Mutating an antibody Fv against bacteriohemerythrin

The target is bacteriohemerythrin from Aneurinibacillus: MSEEITKVEFTDDLYTGIEFVDDQHRQLIDRINMLLDAIQQNDEEFIEDTVGYVLQYTLFHFKSEENVMMRSLYEEFEMHRDQHSIFIKKMFALKMEIEESGITQALVQTLKKELLEWLIMHIQVQDKKLASIEMEAHL

The starting Fv, with its heavy chain (HC) and light chain (LC) each numbered sequentially: VH: QVQLVQSGAEVKKPGSSVKVSCEASGVRFRFLALSWVRQAPGQGLEWMGGISVRYGTTNYAQKFQGRVTITADGLTSTVYMELSRLRSEDTAVYFCARTPEAGRGFIGFLIIWGQGTMVTVSA VL: DIQMTQSPSSLSASVGDRVTITCRASQSIGSALNWYQQKPGKAPSLLIFSADILESGVPSRFSGSGSGTDFTLTISSLQPEDFATYYCQQYFNGPLTFGQGTKVEIK

Computed backbone of the complex, before any changes:
Amino acid sequence: MSEEITKVEFTDDLYTGIEFVDDQHRQLIDRINMLLDAIQQNDEEFIEDTVGYVLQYTLFHFKSEENVMMRSLYEEFEMHRDQHSIFIKKMFALKMEIEESGITQALVQTLKKELLEWLIMHIQVQDKKLASIEMEAHL
Amino acid sequence: QVQLVQSGAEVKKPGSSVKVSCEASGVRFRFLALSWVRQAPGQGLEWMGGISVRYGTTNYAQKFQGRVTITADGLTSTVYMELSRLRSEDTAVYFCARTPEAGRGFIGFLIIWGQGTMVTVSA
Amino acid sequence: DIQMTQSPSSLSASVGDRVTITCRASQSIGSALNWYQQKPGKAPSLLIFSADILESGVPSRFSGSGSGTDFTLTISSLQPEDFATYYCQQYFNGPLTFGQGTKVEIK
């Protein structure tokens, strides 16, 4: 109730300064908002569709970030990669449950709290740190 | 529990076609996504292509483009793989394998495998 | 296409040994790598996905590591049931491609 997310905005404080990362964050936020809309409408088929879109784009986004971190020898790579691994494991477990048994109220709550809130925080905190890699070069 | 049950072994002549079936249970068929992977005797694994039932989309390895066709039948919960213009080097065990369905994309995690179908191509 | 090269092609080991199998991708794939185990006469089974995540029911003696181009599968203490062929497989881009396999044999 007091923690219900209904829409996510791409605000100025989310910019990393890495153009393709910022573009991917915009695309990911759009897909998160589609899923939030589907949940608000209580439209089971739309929820099932949009979970797939979020999963596909998140995996693509994580691969892209990991490539950047690897090429740049990013110091916190292992920690950042571990966060991606935890999310992938949880997301796949939920996706398998949907494919076999469908949507339940408990699953929807897990999806919002465990996945969507985590993705938003990950973008705001961990991905923001990538700004130090290229375009934020020190003197 | 998800199960994939494949059709039985086949012996074919060069130049002919083979159609292998993979019947799925324990999953809502419209959310099924499958890959087909083959293994020649004593050899490794080779991905041939896949299908997302929900979107009717197929993706084929370039090596098999033009020879392989993957189709789905919702009435029987069965996916088919047809390979045409068979040659002796097509002798292999053919597997279907479940992957997570992800929107209009295709995720290559092969979670559950059918038992395999031996196809022998000989004159 | 992304080429996957495994090393070694085969190895002999005793029960209790630590076994290490490597896999190299022809380009960076992040962590988009799976490992499969195949016992003779059987279908492969998913062992590890996303480089380091164990599939449900897989014993903890199995572990995966690596990212980018170089990946490792480790069996910390080889058991009799672990004699099999192991395949890496990338899912970064289509088409999906497998390593040529590593056969683990009893010494």

Every structure and binding outcome here comes from computation, with no experimental measurement behind it.

The first mutant combines G to N at HC position 26 with A to L at LC position 32. Predicted affinity is far lower than for the starting design, which remains the running best. HC G26 only grazes target E100, while LC A32 rests against target K63. The mutant cannot be placed confidently on the target, so there are no new contacts to read. Leucine may crowd the lysine, but either mutation could be responsible.

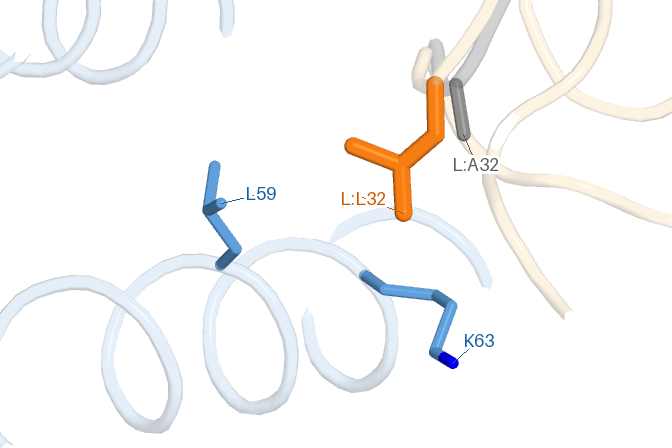
A to L at LC position 32 near target L59 and K63, with the old side chain gray, the new one orange and target residues blue. The close-ups each come from a single predicted structure, whose polar contacts are dashed; the discussion ignores those that don't recur across predictions.

Next comes G to R at HC position 26 with A to E at HC position 102, and predicted affinity is again much lower. HC A102, in CDR-H3, packs against target Q56. Glutamate brings extra length and a negative charge toward an already acidic target, which may be unwelcome, though two mutations and no reliable pose leave the cause open.

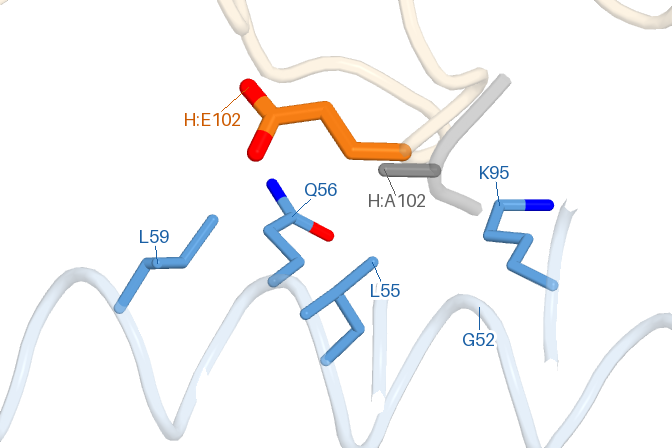
A to E at HC position 102, with target L55, Q56, L59 and K95.

Pairing R to Y at HC position 28 with A to V at LC position 32 also gives far lower predicted affinity. HC R28, in CDR-H1, forms a salt bridge with target E48 and hydrogen bonds to the backbone of target I98 and E99. Tyrosine cannot replace that charge, and valine adds a branch where alanine meets target K63. Either might explain why no convincing complex emerges.

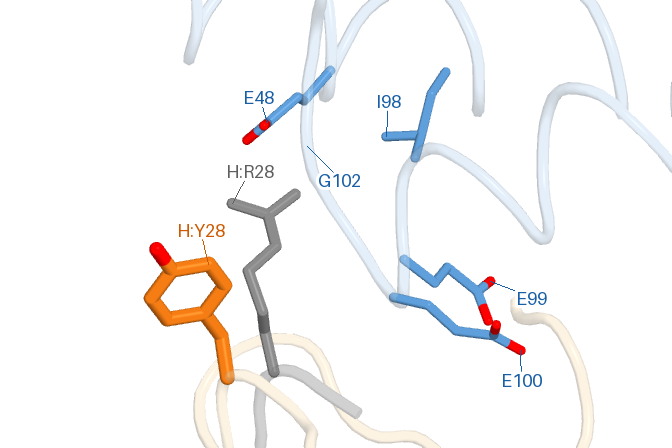
R to Y at HC position 28, laid onto the earlier pose beside target E48, I98 and E99.

With S to F at LC position 31, predicted affinity is higher. The CDR-L1 serine hydrogen bonds to target E66 and R81, whereas phenylalanine packs against both and reaches target F77. Long charged side chains have nonpolar stems, and covering these along with an aromatic neighbor probably repays the lost hydrogen bonds. Elsewhere, LC A32 leaves target K63, LC D52 escapes the like charge of target D82, and HC R28 picks up target G102. This mutant becomes the running best.

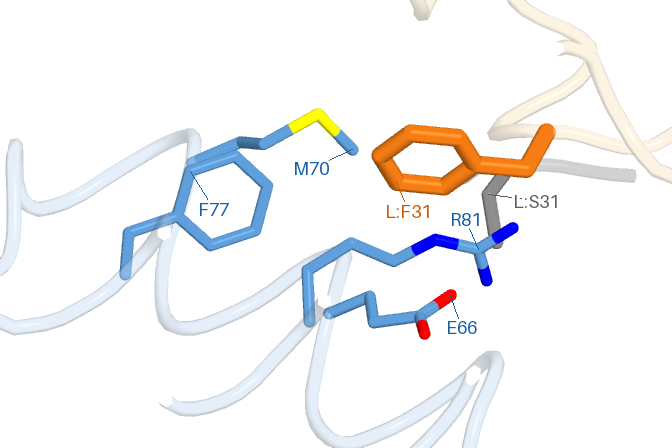
S to F at LC position 31, with target E66, M70, F77 and R81.

On that background, G to E at HC position 26 makes predicted affinity far lower. The glycine lies just within reach of target E100, and the mutant has no dependable pose. Repulsion between the two glutamates is plausible. Since the asparagine and arginine mutants also fare badly, the loop may additionally need glycine's backbone freedom, although both of those carry a second mutation.

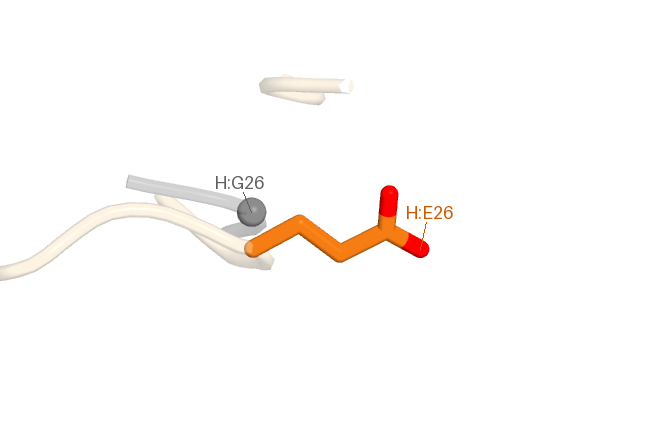
G to E at HC position 26, with no target residue near enough to draw.

Changing F to L at LC position 31 lowers predicted affinity. Leucine still lies against target E66 and R81 but gives up target F77. Hydrophobicity alone seems insufficient here, and the reach and flat face of the ring probably matter.

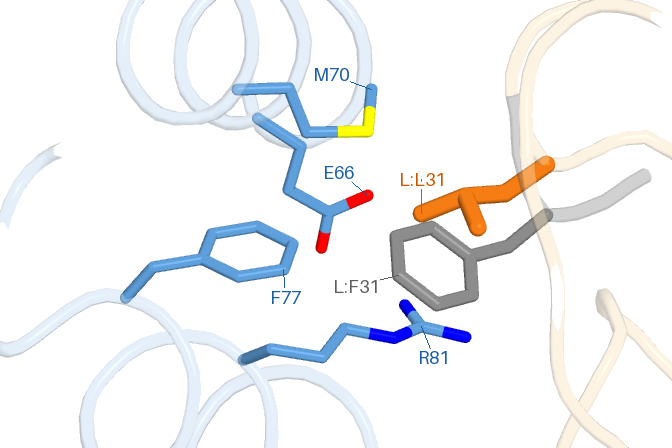
F to L at LC position 31, with target E66, M70, F77 and R81.

For F to I at LC position 31, predicted affinity is far lower. Of the ring's three partners, only target E66 remains, perhaps because isoleucine branches close to the backbone and fits this surface poorly. LC S50 also loses its hydrogen bond to target R81, and a new salt bridge from HC R54 to target E45 does not make up the difference.

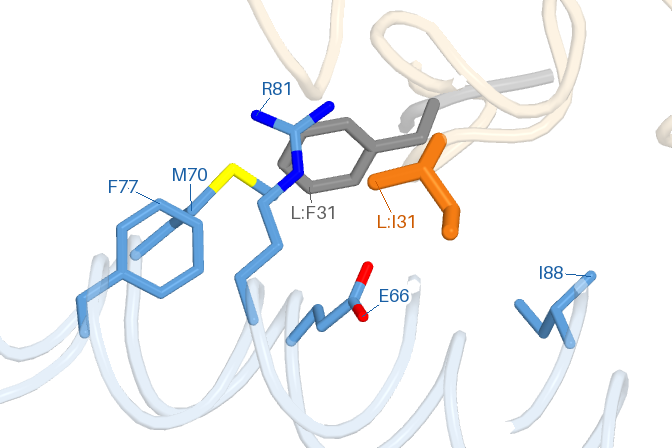
F to I at LC position 31, with target E66, F77, R81 and I88.

The next mutant carries G to Q at HC position 26 and F to Y at LC position 31. Its predicted affinity is lower. Glutamine brushes target E100 much as glycine does, while tyrosine keeps only target R81. HC V27 comes off target E99, LC F49 comes off target F92, and LC S50 loses its bond to target R81, although HC R54 gains target E45. The added hydroxyl may displace the ring, but its effect cannot be separated from the glutamine's.

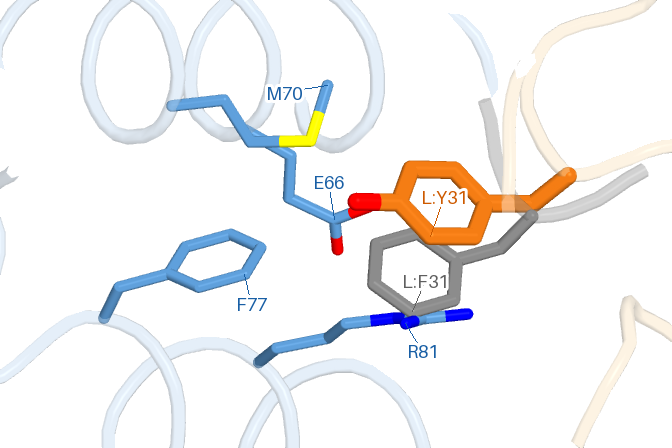
F to Y at LC position 31, with target E66, M70, F77 and R81.

R to Q at HC position 28 together with R to G at HC position 98 leaves predicted affinity far lower. In the running best, HC R28 forms salt bridges with target E44 and E48, and HC R98 with target E99 and E100. Removing two positive charges that face four glutamates is a likely reason the mutant finds no trustworthy pose, though each mutation's share is unknown.

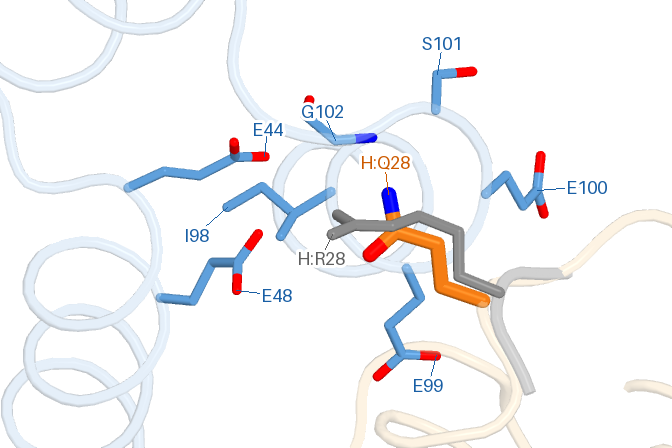
R to Q at HC position 28, laid onto the earlier pose beside target E44, E48, E99 and E100.

R to G at HC position 28 is then tried alone, and predicted affinity is much lower. Besides its salt bridges, the arginine bonds to the backbone at the end of a target helix and packs against target E99, E100 and G102. Glycine removes the whole side chain and probably loosens the loop, and the binding pose becomes uncertain. This shows that HC R28 matters in its own right.

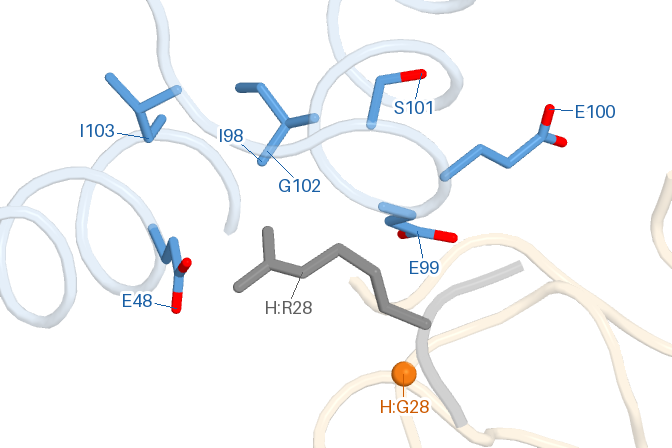
R to G at HC position 28, with target E48, I98, E99, E100 and G102.

With R to P at HC position 30, predicted affinity is about the same. The arginine's salt bridge to target E48 disappears, proline makes no lasting contact, and HC R28 stops packing against target E99. The bridge may be dispensable because HC R28 pairs with the same glutamate. Nothing is gained, so the running best keeps HC R30.

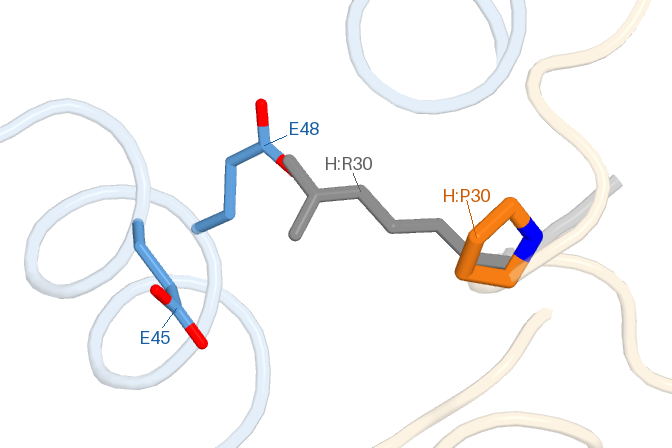
R to P at HC position 30, with target E45 and E48.

Combining I to W at HC position 107 with I to N at LC position 53 gives far lower predicted affinity. HC I107 touches target L59, and LC I53, in CDR-L2, lies across target S85, I88 and K89. Tryptophan may be too bulky for the first site, or asparagine too polar for the second. Without a credible model of the complex, both remain guesses.

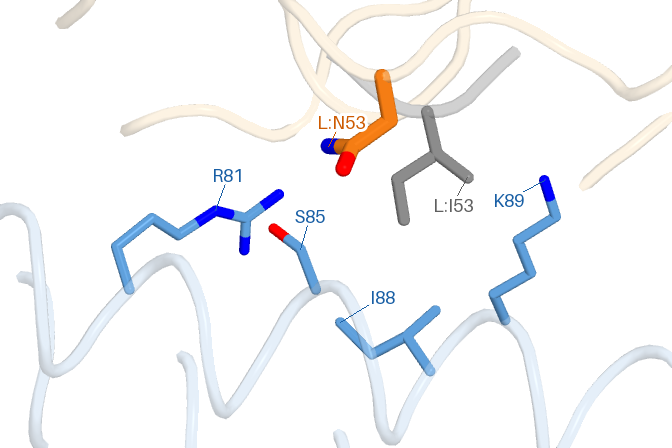
I to N at LC position 53, laid onto the earlier pose beside target S85, I88 and K89.

Two CDR-H3 mutations follow, P to F at HC position 100 and G to M at HC position 103. Predicted affinity is higher. Phenylalanine keeps proline's contacts with target F92 and M96 and adds target L55 and K95. Methionine reaches target Y53 and Q56, where glycine has no steady partner. Both plausibly bury more nonpolar surface, so neither gets sole credit. The charges also rearrange: HC R28 and R30 lose their bridges to target E48, and HC R30 gains one to target E44. Both mutations join LC F31 in the running best.

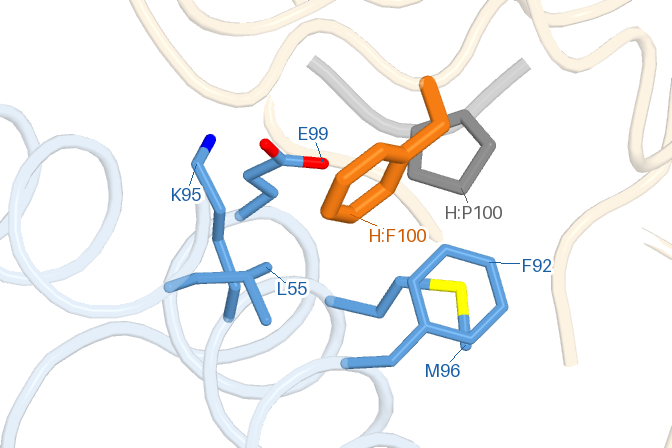
P to F at HC position 100, with target L55, F92, K95 and M96.

From there, E to W at HC position 101 plus G to V at LC position 30 lowers predicted affinity. HC E101 makes a backbone hydrogen bond to target K95, whereas tryptophan merely skims target E48 and K95. LC position 30 has no steady contact either way. HC F100 loses target L55, HC M103 loses target Q56 and HC I111 loses target F92, which suggests that CDR-H3 sits less snugly.

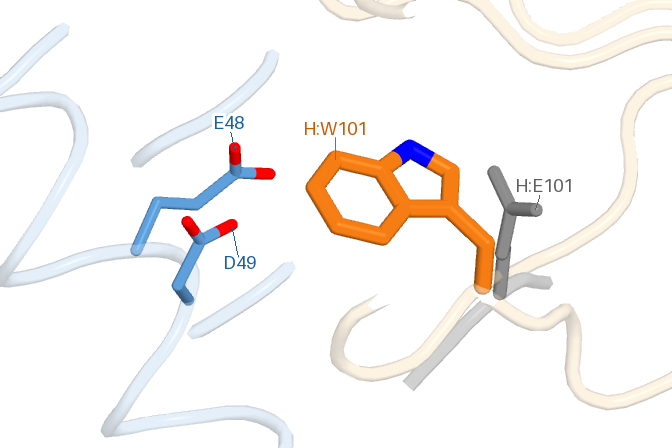
E to W at HC position 101, with target E48 and D49.

After G to F at HC position 105, predicted affinity is lower. Neither residue holds a contact with the target, and the only other change is that HC A102 gains target G52. The contacts do not explain this result.

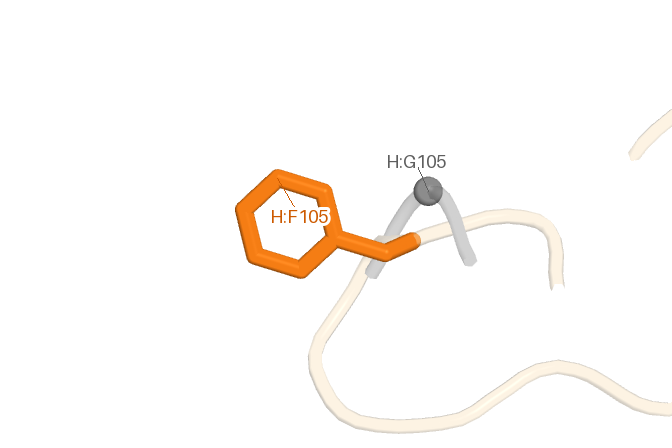
G to F at HC position 105, with no target residue near enough to draw.

Another mutant pairs E to W at HC position 101 with I to D at LC position 29, and its predicted affinity is lower. The hydrogen bond to target K95 is lost again. Aspartate only just reaches target K63, and the isoleucine it replaces has no steady target contact but may support its own loop. Despite some gains elsewhere, HC R30 loses its bridge to target E44 and HC F31 leaves target E99. Tryptophan at HC position 101 is a suspect twice over, but is never tested alone.

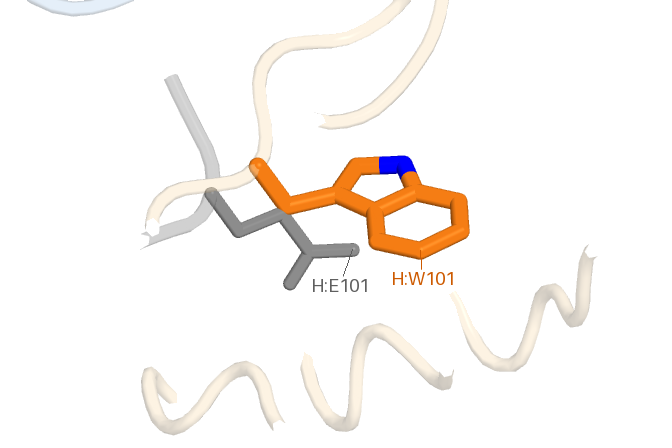
E to W at HC position 101, with no target residue within drawing range.

F to L at LC position 31, repeated on the current running best, makes predicted affinity far lower. In this background the phenylalanine packs against target K63, while leucine only grazes target E66. LC S50 loses target L59, HC V27 loses target E100, and HC R30 loses its bridge to target E44. Losses on both chains suggest that the ring helps seat the whole Fv, even though its partners have changed.

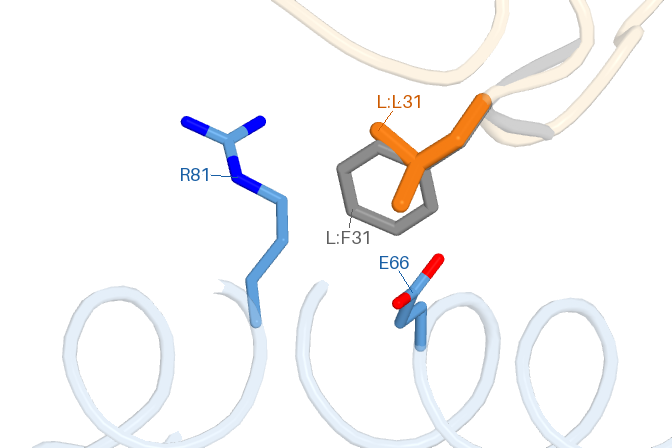
F to L at LC position 31 near target E66 and R81, with the old binder laid onto the new pose.

The best design overall carries S to F at LC position 31, P to F at HC position 100 and G to M at HC position 103. Its predicted affinity is far higher than the starting design's, and its modelled interface is moderately confident.

Its sequence is: VH: QVQLVQSGAEVKKPGSSVKVSCEASGVRFRFLALSWVRQAPGQGLEWMGGISVRYGTTNYAQKFQGRVTITADGLTSTVYMELSRLRSEDTAVYFCARTFEAMRGFIGFLIIWGQGTMVTVSA VL: DIQMTQSPSSLSASVGDRVTITCRASQSIGFALNWYQQKPGKAPSLLIFSADILESGVPSRFSGSGSGTDFTLTISSLQPEDFATYYCQQYFNGPLTFGQGTKVEIK

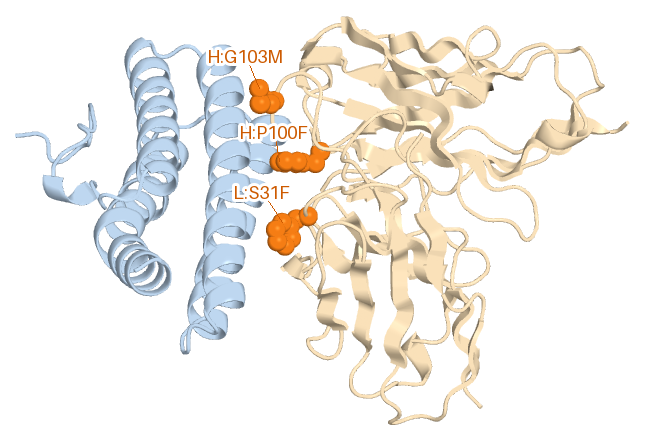
The whole final complex, with the target pale blue, the binder pale orange and side chains that differ from the start as orange spheres.

Against this target, the predictions favor positive charge facing the acidic patches. HC R28, R30 and R54 between them meet target E44, E45, E48 and D49, while HC R98 meets target E99 and E100. The evidence for arginine is strongest at HC position 28, whereas HC position 30 tolerates proline in the one background tested.

They also favor large nonpolar side chains where there is surface to cover: phenylalanine at HC position 100 against target L55, F92 and M96, together with methionine at HC position 103 against target Y53 and Q56. At LC position 31, phenylalanine beats serine, leucine and isoleucine. HC E101, LC A32 and LC I53 look worth keeping, though they are only mutated in pairs. The changes to avoid are stripping the charge from HC R28, replacing HC G26 (most clearly with an acid), and adding bulk that finds no real partner, as at HC positions 101 and 105.